# Mutations in a minibinder against oxidized purine nucleoside triphosphate hydrolase

The target is oxidized purine nucleoside triphosphate hydrolase from Catenulispora.

Target sequence: MLIATSALLRRTGSDGRPEVLVGLKKTGFGAGLVNCPGGKLEPGESPEEAVVREFMEETGMTLAAGDLTPAAELVFRFPDVPEWEDLRLHYFTATRFAGEPQESEEFAAGWLAEAELPYERMWDDSRLWLPPVLAGEHVVMDVTYAGRSKVASYTRQPSPAG

Starting binder sequence: MSKKERALEEVREELEREAKSMAKLLGWARRQGYSKESARKFFVQFVRMKAREYLDDEELIEEVVEEIVEEFADELEEELESAQ

The predicted pose of the binder on its target:
Amino acid sequence: MLIATSALLRRTGSDGRPEVLVGLKKTGFGAGLVNCPGGKLEPGESPEEAVVREFMEETGMTLAAGDLTPAAELVFRFPDVPEWEDLRLHYFTATRFAGEPQESEEFAAGWLAEAELPYERMWDDSRLWLPPVLAGEHVVMDVTYAGRSKVASYTRQPSPAG
Amino acid sequence: MSKKERALEEVREELEREAKSMAKLLGWARRQGYSKESARKFFVQFVRMKAREYLDDEELIEEVVEEIVEEFADELEEELESAQ
Repeated sequence: MLIATSALLRRTGSDGRPEVLVGLKKTGFGAGLVNCPGGKLEPGESPEEAVVREFMEETGMTLAAGDLTPAAELVFRFPDVPEWEDLRLHYFTATRFAGEPQESEEFAAGWLAEAELPYERMWDDSRLWLPPVLAGEHVVMDVTYAGRSKVASYTRQPSPAG
Repeated sequence: MSKKERALEEVREELEREAKSMAKLLGWARRQGYSKESARKFFVQFVRMKAREYLDDEELIEEVVEEIVEEFADELEEELESAQ
């Protein structure tokens, strides 16, 4: 099982509307979809360390690991796509960060109002867990895809109590 | 259902829906600083990538890609010019 991480940066836009940082994935896994910056852990990295590194690589923006709030733990299975490994995704939110997003060869990042999120151009699972995350919930979810693009089934599990 | 079971017309209709959606997204990307030239290049690459999900014949793939790209050329340019 691969382990990856991602973060949803949140701010209040100049017009007072809540905004999130997303981008168009230009190459690789998920090319053509909108998602948040992130990627696989390297050996010895924590999920927080990995997302900090990935944000710098993909957008040029700076995050501190201590400013990340855990928001979701997701497991994805792709039984109809043998070349894809199952994936665990550690998902964070943050309201403290520095810099402006810069386009890279892999990603075209930008700020978008939460109300304008293009769920039809995102991974199909996003509509299941992103709205509760935006409402302040912590989400633990197992997701099984049919083929490469559509959720076949999902189960939301209790969040860890500690 | 296998991709080979789809009628070619159904494949074209699906690609048209995908192309329309991507043109709108590239308009947004333009507003974020993504260059027009990069957007045009990615649009073609995207249509080709999607066509390969349904078709195996490279000559047919390129013919369909040309048709779809030509069909949406004006719409893509409108999106890239109207970006705010």

All structures and changes in binding described here are computational predictions, not laboratory measurements.

## The surface around target L24 and R121

Trial 1 makes M22Y in the binder's first helix, where methionine rests against target L24 and G32. The mutation is predicted to be beneficial and enters the parent sequence. Tyrosine lies against target R121 instead. Binder E18, S21 and W28 gain contacts with target R121, E120 and L24, respectively, while some contacts with target G23 and K26 disappear. An aromatic ring is a good partner for arginine, although the surrounding adjustments may matter as much.

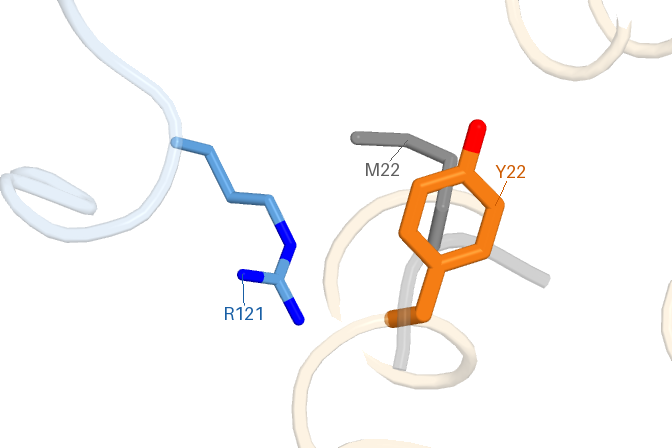
M22Y beside target R121, with the old binder laid onto the new pose; the old side chain is gray, the new one orange and the target blue. Only one of the repeated predictions is pictured each time, with dashes for its possible hydrogen bonds; the text goes by what most predictions agree on, which may be fewer bonds.

Trial 2 tests F42L in the second helix, where the phenylalanine meets target L24, G32 and L33. Predicted affinity falls sharply, and the parent sequence is kept. The variant cannot be placed reliably on the target. Leucine is still hydrophobic, so this patch probably needs the breadth of a flat ring, which can lie close to the backbone at a glycine.

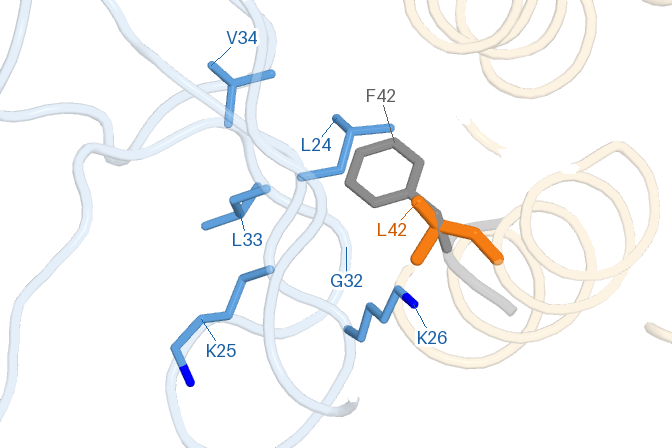
F42L with target L24, G32, L33 and neighboring residues.

Trial 3 introduces E18S in the first helix, replacing a glutamate that lies along target R121 and forms a salt bridge with it. The variant comes out far behind in the prediction, with no dependable binding mode. Serine is short and uncharged, so loss of the charge pair is the likely cause.

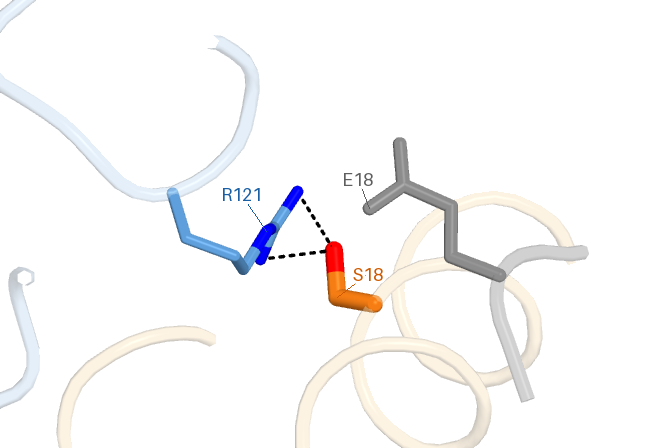
E18S next to target R121.

Trial 4 combines S35L, in the loop after the first helix, with F42K and Q45E in the second helix. Binder S35 grazes target E103, F42 covers the target's L24 patch, and Q45 touches target A31 while hydrogen bonding to the backbone of target K26. The set is predicted to be strongly deleterious, and its placement is uncertain. Lysine puts a charge on a nonpolar patch and glutamate lacks glutamine's hydrogen bond donor; either could contribute.

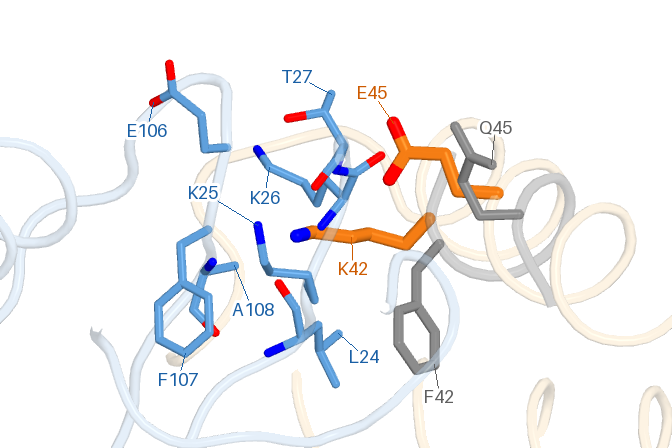
F42K and Q45E, laid onto the earlier design's pose, near target L24, K26 and A108.

Trial 5 makes S21A, Y34F and F42K. In the first helix, S21 hydrogen bonds to target E120. Loop residue Y34 contacts target E103, A108 and A109 and bonds to the target backbone at A109 and G110, while binder F42 sits on target L24, G32 and L33. Predicted affinity drops steeply, and no clear complex emerges. The missing hydroxyls may cost hydrogen bonds, but their effect cannot be separated from losing the ring at position 42.

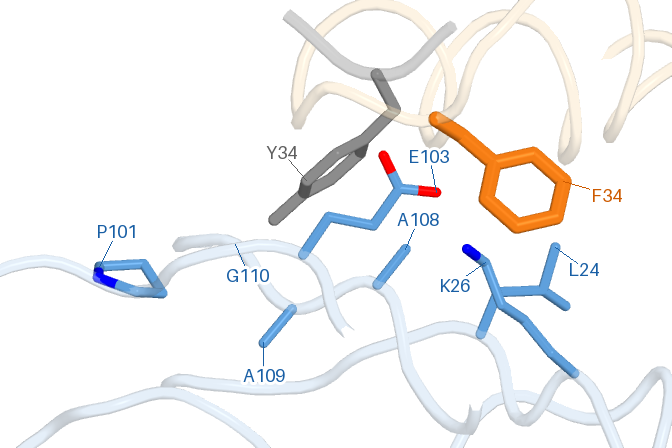
Y34F among target E103, A108, A109 and G110.

Trial 6 joins Q32N, F42K and F46A. Near the end of the first helix, Q32 touches target G110 and bonds to the backbone of target W111. In the second helix, F42 occupies the target's L24 patch and F46 meets target R121. The prediction puts this variant far behind, without a settled orientation. Asparagine may be too short for the backbone bond, and removing both rings probably sacrifices nonpolar contact. The parent sequence still carries only M22Y.

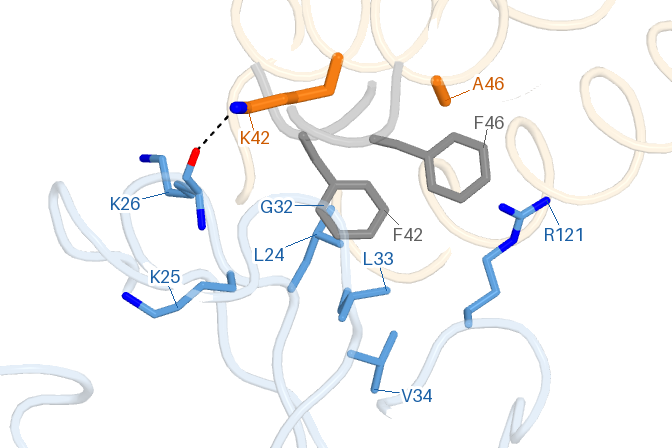
F42K and F46A with target L24, G32, L33 and R121.

## Target E103 and the face opposite the first helix

Trial 7 makes S38T early in the second helix, where serine hydrogen bonds to target K26 and E103. Predicted affinity rises, and the mutation joins the parent sequence. Threonine keeps the bond to target E103 and also nestles against that residue, although the bond to K26 is absent from this model. Its extra methyl group plausibly improves the fit while preserving the hydroxyl.

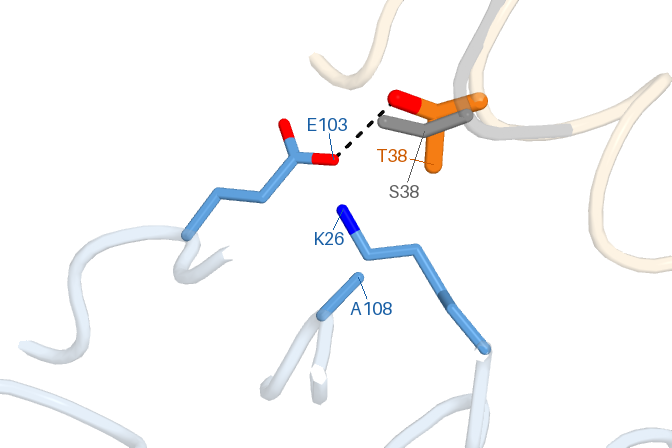
S38T with target K26, E103 and A108.

Trial 8 alters the second helix with T38N, F42Q and Q45I. Binder T38 engages target E103, F42 the target's L24 patch, and Q45 target A31 and the K26 backbone. Together the mutations are predicted to be highly deleterious, leaving no trustworthy contacts to inspect. A polar amide on a nonpolar patch, and isoleucine where a side chain made a hydrogen bond, are both plausible mismatches.

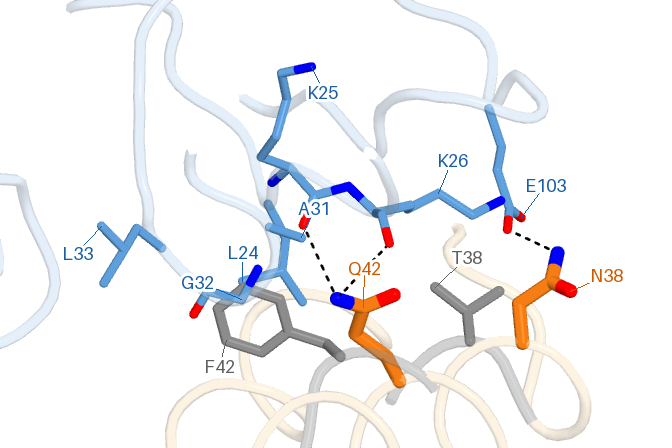
F42Q and T38N near target L24, K26, G32 and E103.

Trial 9 tests W28Y in the first helix. The tryptophan spans target V22, L24, G110, W111 and L112 and hydrogen bonds to the W111 backbone. Predicted affinity falls by a wide margin, and the binder's position becomes uncertain. Aromatic character alone appears insufficient: tyrosine is smaller and holds its hydrogen bond donor in a different place.

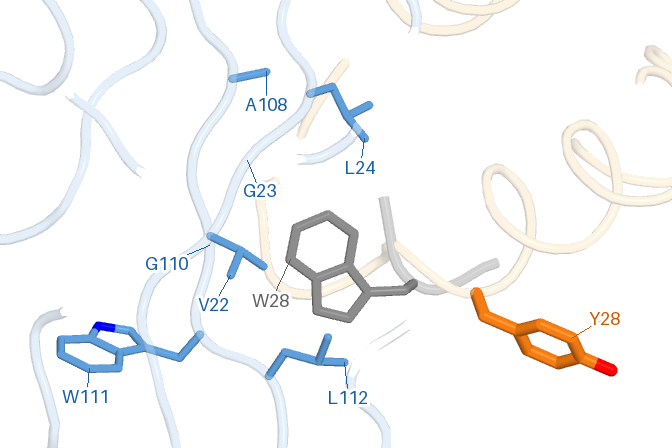
W28Y, laid onto the earlier design's pose, with target V22, G110, W111 and L112.

Trial 10 combines S21L with F72Y and A73E. Binder S21 touches and hydrogen bonds to target E120, whereas the other two, in the third helix, make no consistent contact. The variant comes out behind in the prediction and is not kept. Binder L21 leans on target R121, binder L25 trades target L24 for P118, and positions 72 and 73 still lack a steady partner. Losing the serine's polar contact may be responsible, though effects on the binder's own fold are also possible.

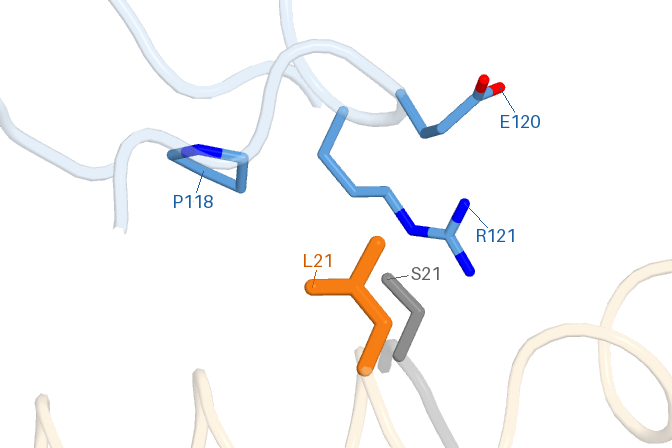
S21L beside target P118, E120 and R121.

## The binder's loops and their flanking helices

Trial 11 introduces Y34N, F46H and E53D. Loop residue Y34 contacts target E103, A108 and A109 and bonds to the A109 backbone. In the second helix, F46 now rests on target G32, and E53 touches and hydrogen bonds to target S149. The combination is predicted to be strongly beneficial, and all three mutations enter the parent sequence.

Asparagine retains the contact with target A108 and the A109 backbone bond, histidine adds a hydrogen bond to the target G32 backbone, and aspartate still bonds to target S149. Binder Q32 gains a bond to the target W111 backbone, and the backbone of binder S35 gains one to target E103. Binder S21 switches from target E120 to R121, while binder W28 loses target L24. Compact polar side chains may suit the exposed backbone here, but no single mutation can be credited.

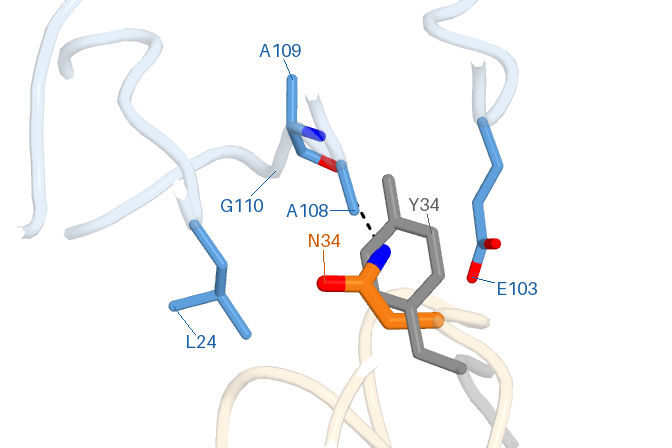
Y34N with target E103, A108 and A109.

Trial 12 changes the first helix with E18Q, L25M and Q32K. Binder E18 pairs with target R121, L25 fits against target L24, V34 and R121, and Q32 contacts target G110 and W111, bonding to the latter's backbone. A large fall in predicted affinity follows, with no reliable complex. Neutralizing E18 removes the salt bridge, consistent with trial 3, although the other mutations may also disturb the fit.

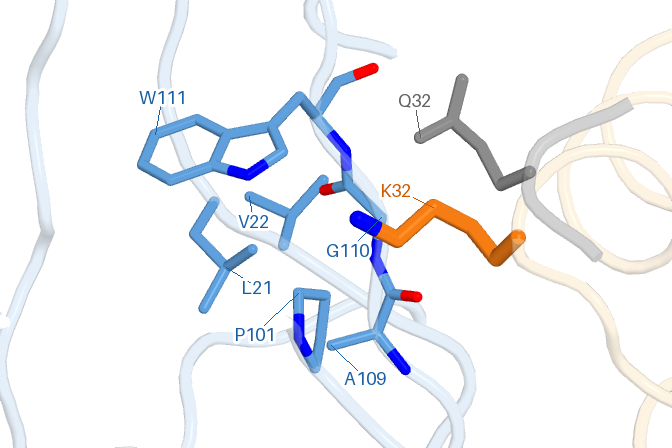
Q32K, laid onto the earlier design's pose, near target A109, G110 and W111.

Trial 13 makes L55F in the loop after the second helix, where leucine only brushes target R148. The variant comes out far behind in the prediction and has no well-defined placement. The contacts do not explain so large an effect.

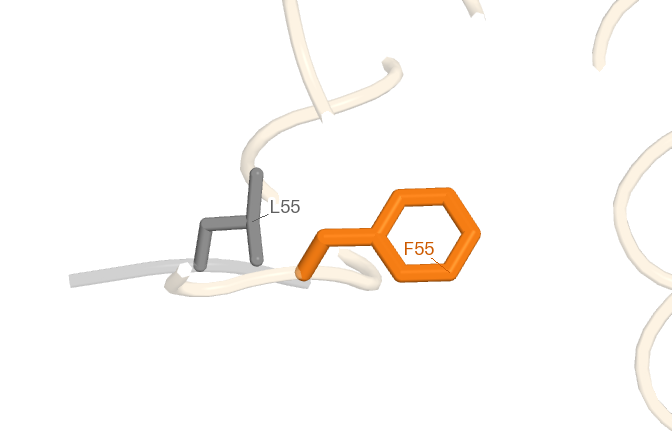
L55F, with no target residue close enough to be drawn.

Trial 14 groups Y22F, Q45H and D53S. Binder Y22 now makes only marginal contact with target R121, Q45 meets target A31 and bonds to the K26 backbone, and D53 bonds to target S149. These mutations are predicted to be severely deleterious, and the binding mode is unresolved. Histidine and serine can form hydrogen bonds but may lack the reach or geometry needed here; the lost tyrosine hydroxyl could also matter.

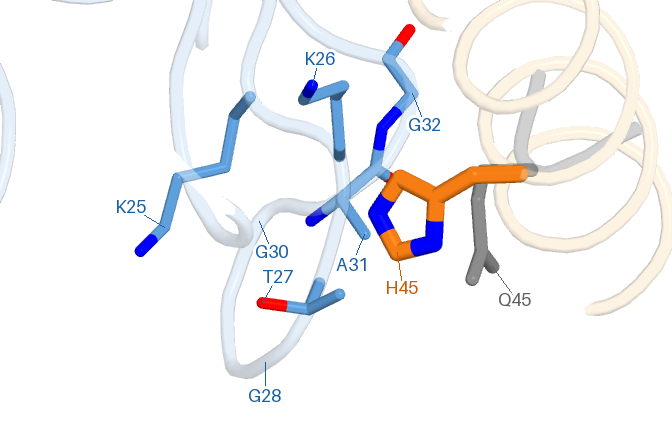
Q45H, laid onto the earlier design's pose, with target K26, T27 and A31.

Trial 15 makes S21N, A29R and F42L. In the first helix, S21 bonds to target R121 and A29 lightly touches target L24, while F42 in the second helix covers target L24, G32 and L33. Predicted affinity falls greatly, and no dependable arrangement is found. F42L alone had a similar effect on an earlier parent and may suffice, though a bulky arginine could add crowding.

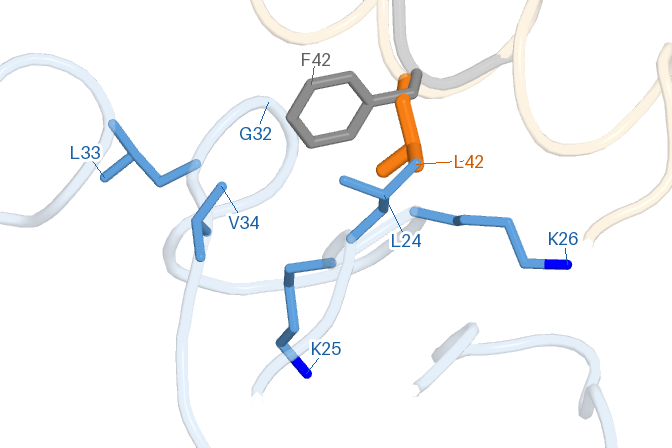
F42L, laid onto the earlier design's pose, beside target L24, G32 and L33.

Trial 16 tests E18Y, Q32Y and N34K. The outgoing residues supply, respectively, the salt bridge to target R121 and hydrogen bonds to the target backbone at W111 and A109. In the prediction the variant lands far behind, with its contacts undetermined. Tyrosine cannot replace the glutamate's charge, and larger side chains at positions 32 and 34 may fit poorly along the target strand.

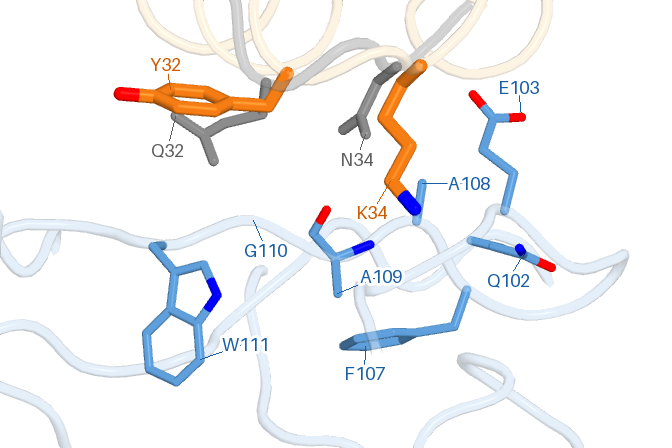
Q32Y and N34K, laid onto the earlier design's pose, along target A108, A109, G110 and W111.

Trial 17 combines E18Q, N34L and M49P. Binder E18 pairs with target R121, N34 touches target A108 and bonds to the A109 backbone, and M49 in the second helix lies against target L33. The set is predicted to be strongly deleterious, so the parent sequence stands. The binder shifts: Q18 makes a backbone hydrogen bond to target R121 in place of the salt bridge, L34 moves to target L24 and K26, and P49 has no lasting contact. Binder S21 also loses its bond to target R121. The lost polar contacts and proline's tendency to disrupt helices may both contribute.

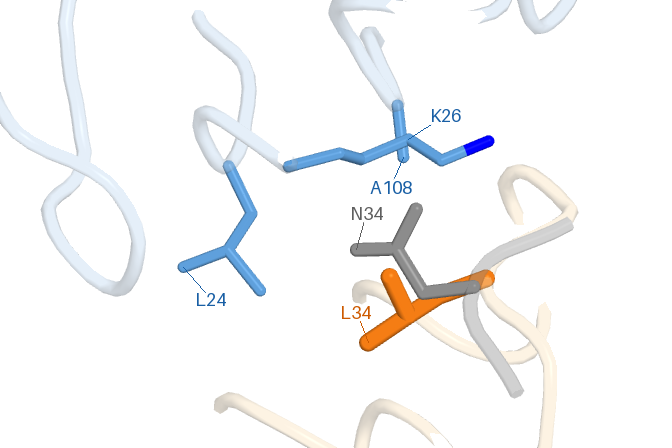
N34L with target L24, K26 and A108, with the old binder laid onto the new pose.

## The interface as a whole

The best design is that of trial 11, carrying M22Y, Y34N, S38T, F46H and E53D. It comes out far ahead of the starting binder in the prediction, and its interface is modelled with confidence.

Final binder sequence: MSKKERALEEVREELEREAKSYAKLLGWARRQGNSKETARKFFVQHVRMKARDYLDDEELIEEVVEEIVEEFADELEEELESAQ

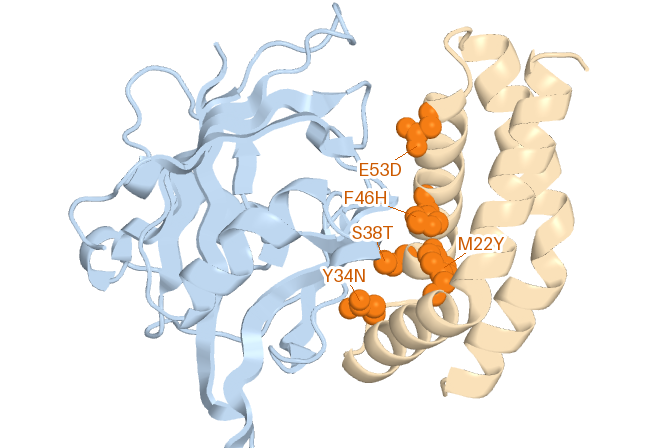
The final complex, with the target pale blue, the binder pale orange and side chains that differ from the start as orange spheres.

The predictions favor a nonpolar center with large aromatic side chains: binder W28 against target V22 and G110 to L112, and binder F42 against target L24, G32 and L33. They also favor an acidic residue, E18, opposite target R121. Single mutations support all three choices. Binder L25 and M49 extend the nonpolar contact, although neither is tested alone.

Around this center, the predictions favor hydrogen bonding side chains. Binder Q32, N34, Q45 and H46 bond to the target backbone at W111, A109, K26 and G32, respectively, while binder S21 and D53 reach target R121 and S149. These preferences rest on modelled contacts and combined mutations. Threonine at position 38, by target E103, and tyrosine at position 22, near target R121, each raise predicted affinity individually.

The predictions disfavor shrinking binder W28 or F42, removing the charge of E18, and replacing L55 with phenylalanine. Less directly, they argue against lysine or glutamine at position 42, proline in the second helix, and side chains that give up the hydrogen bonds to the target's backbone.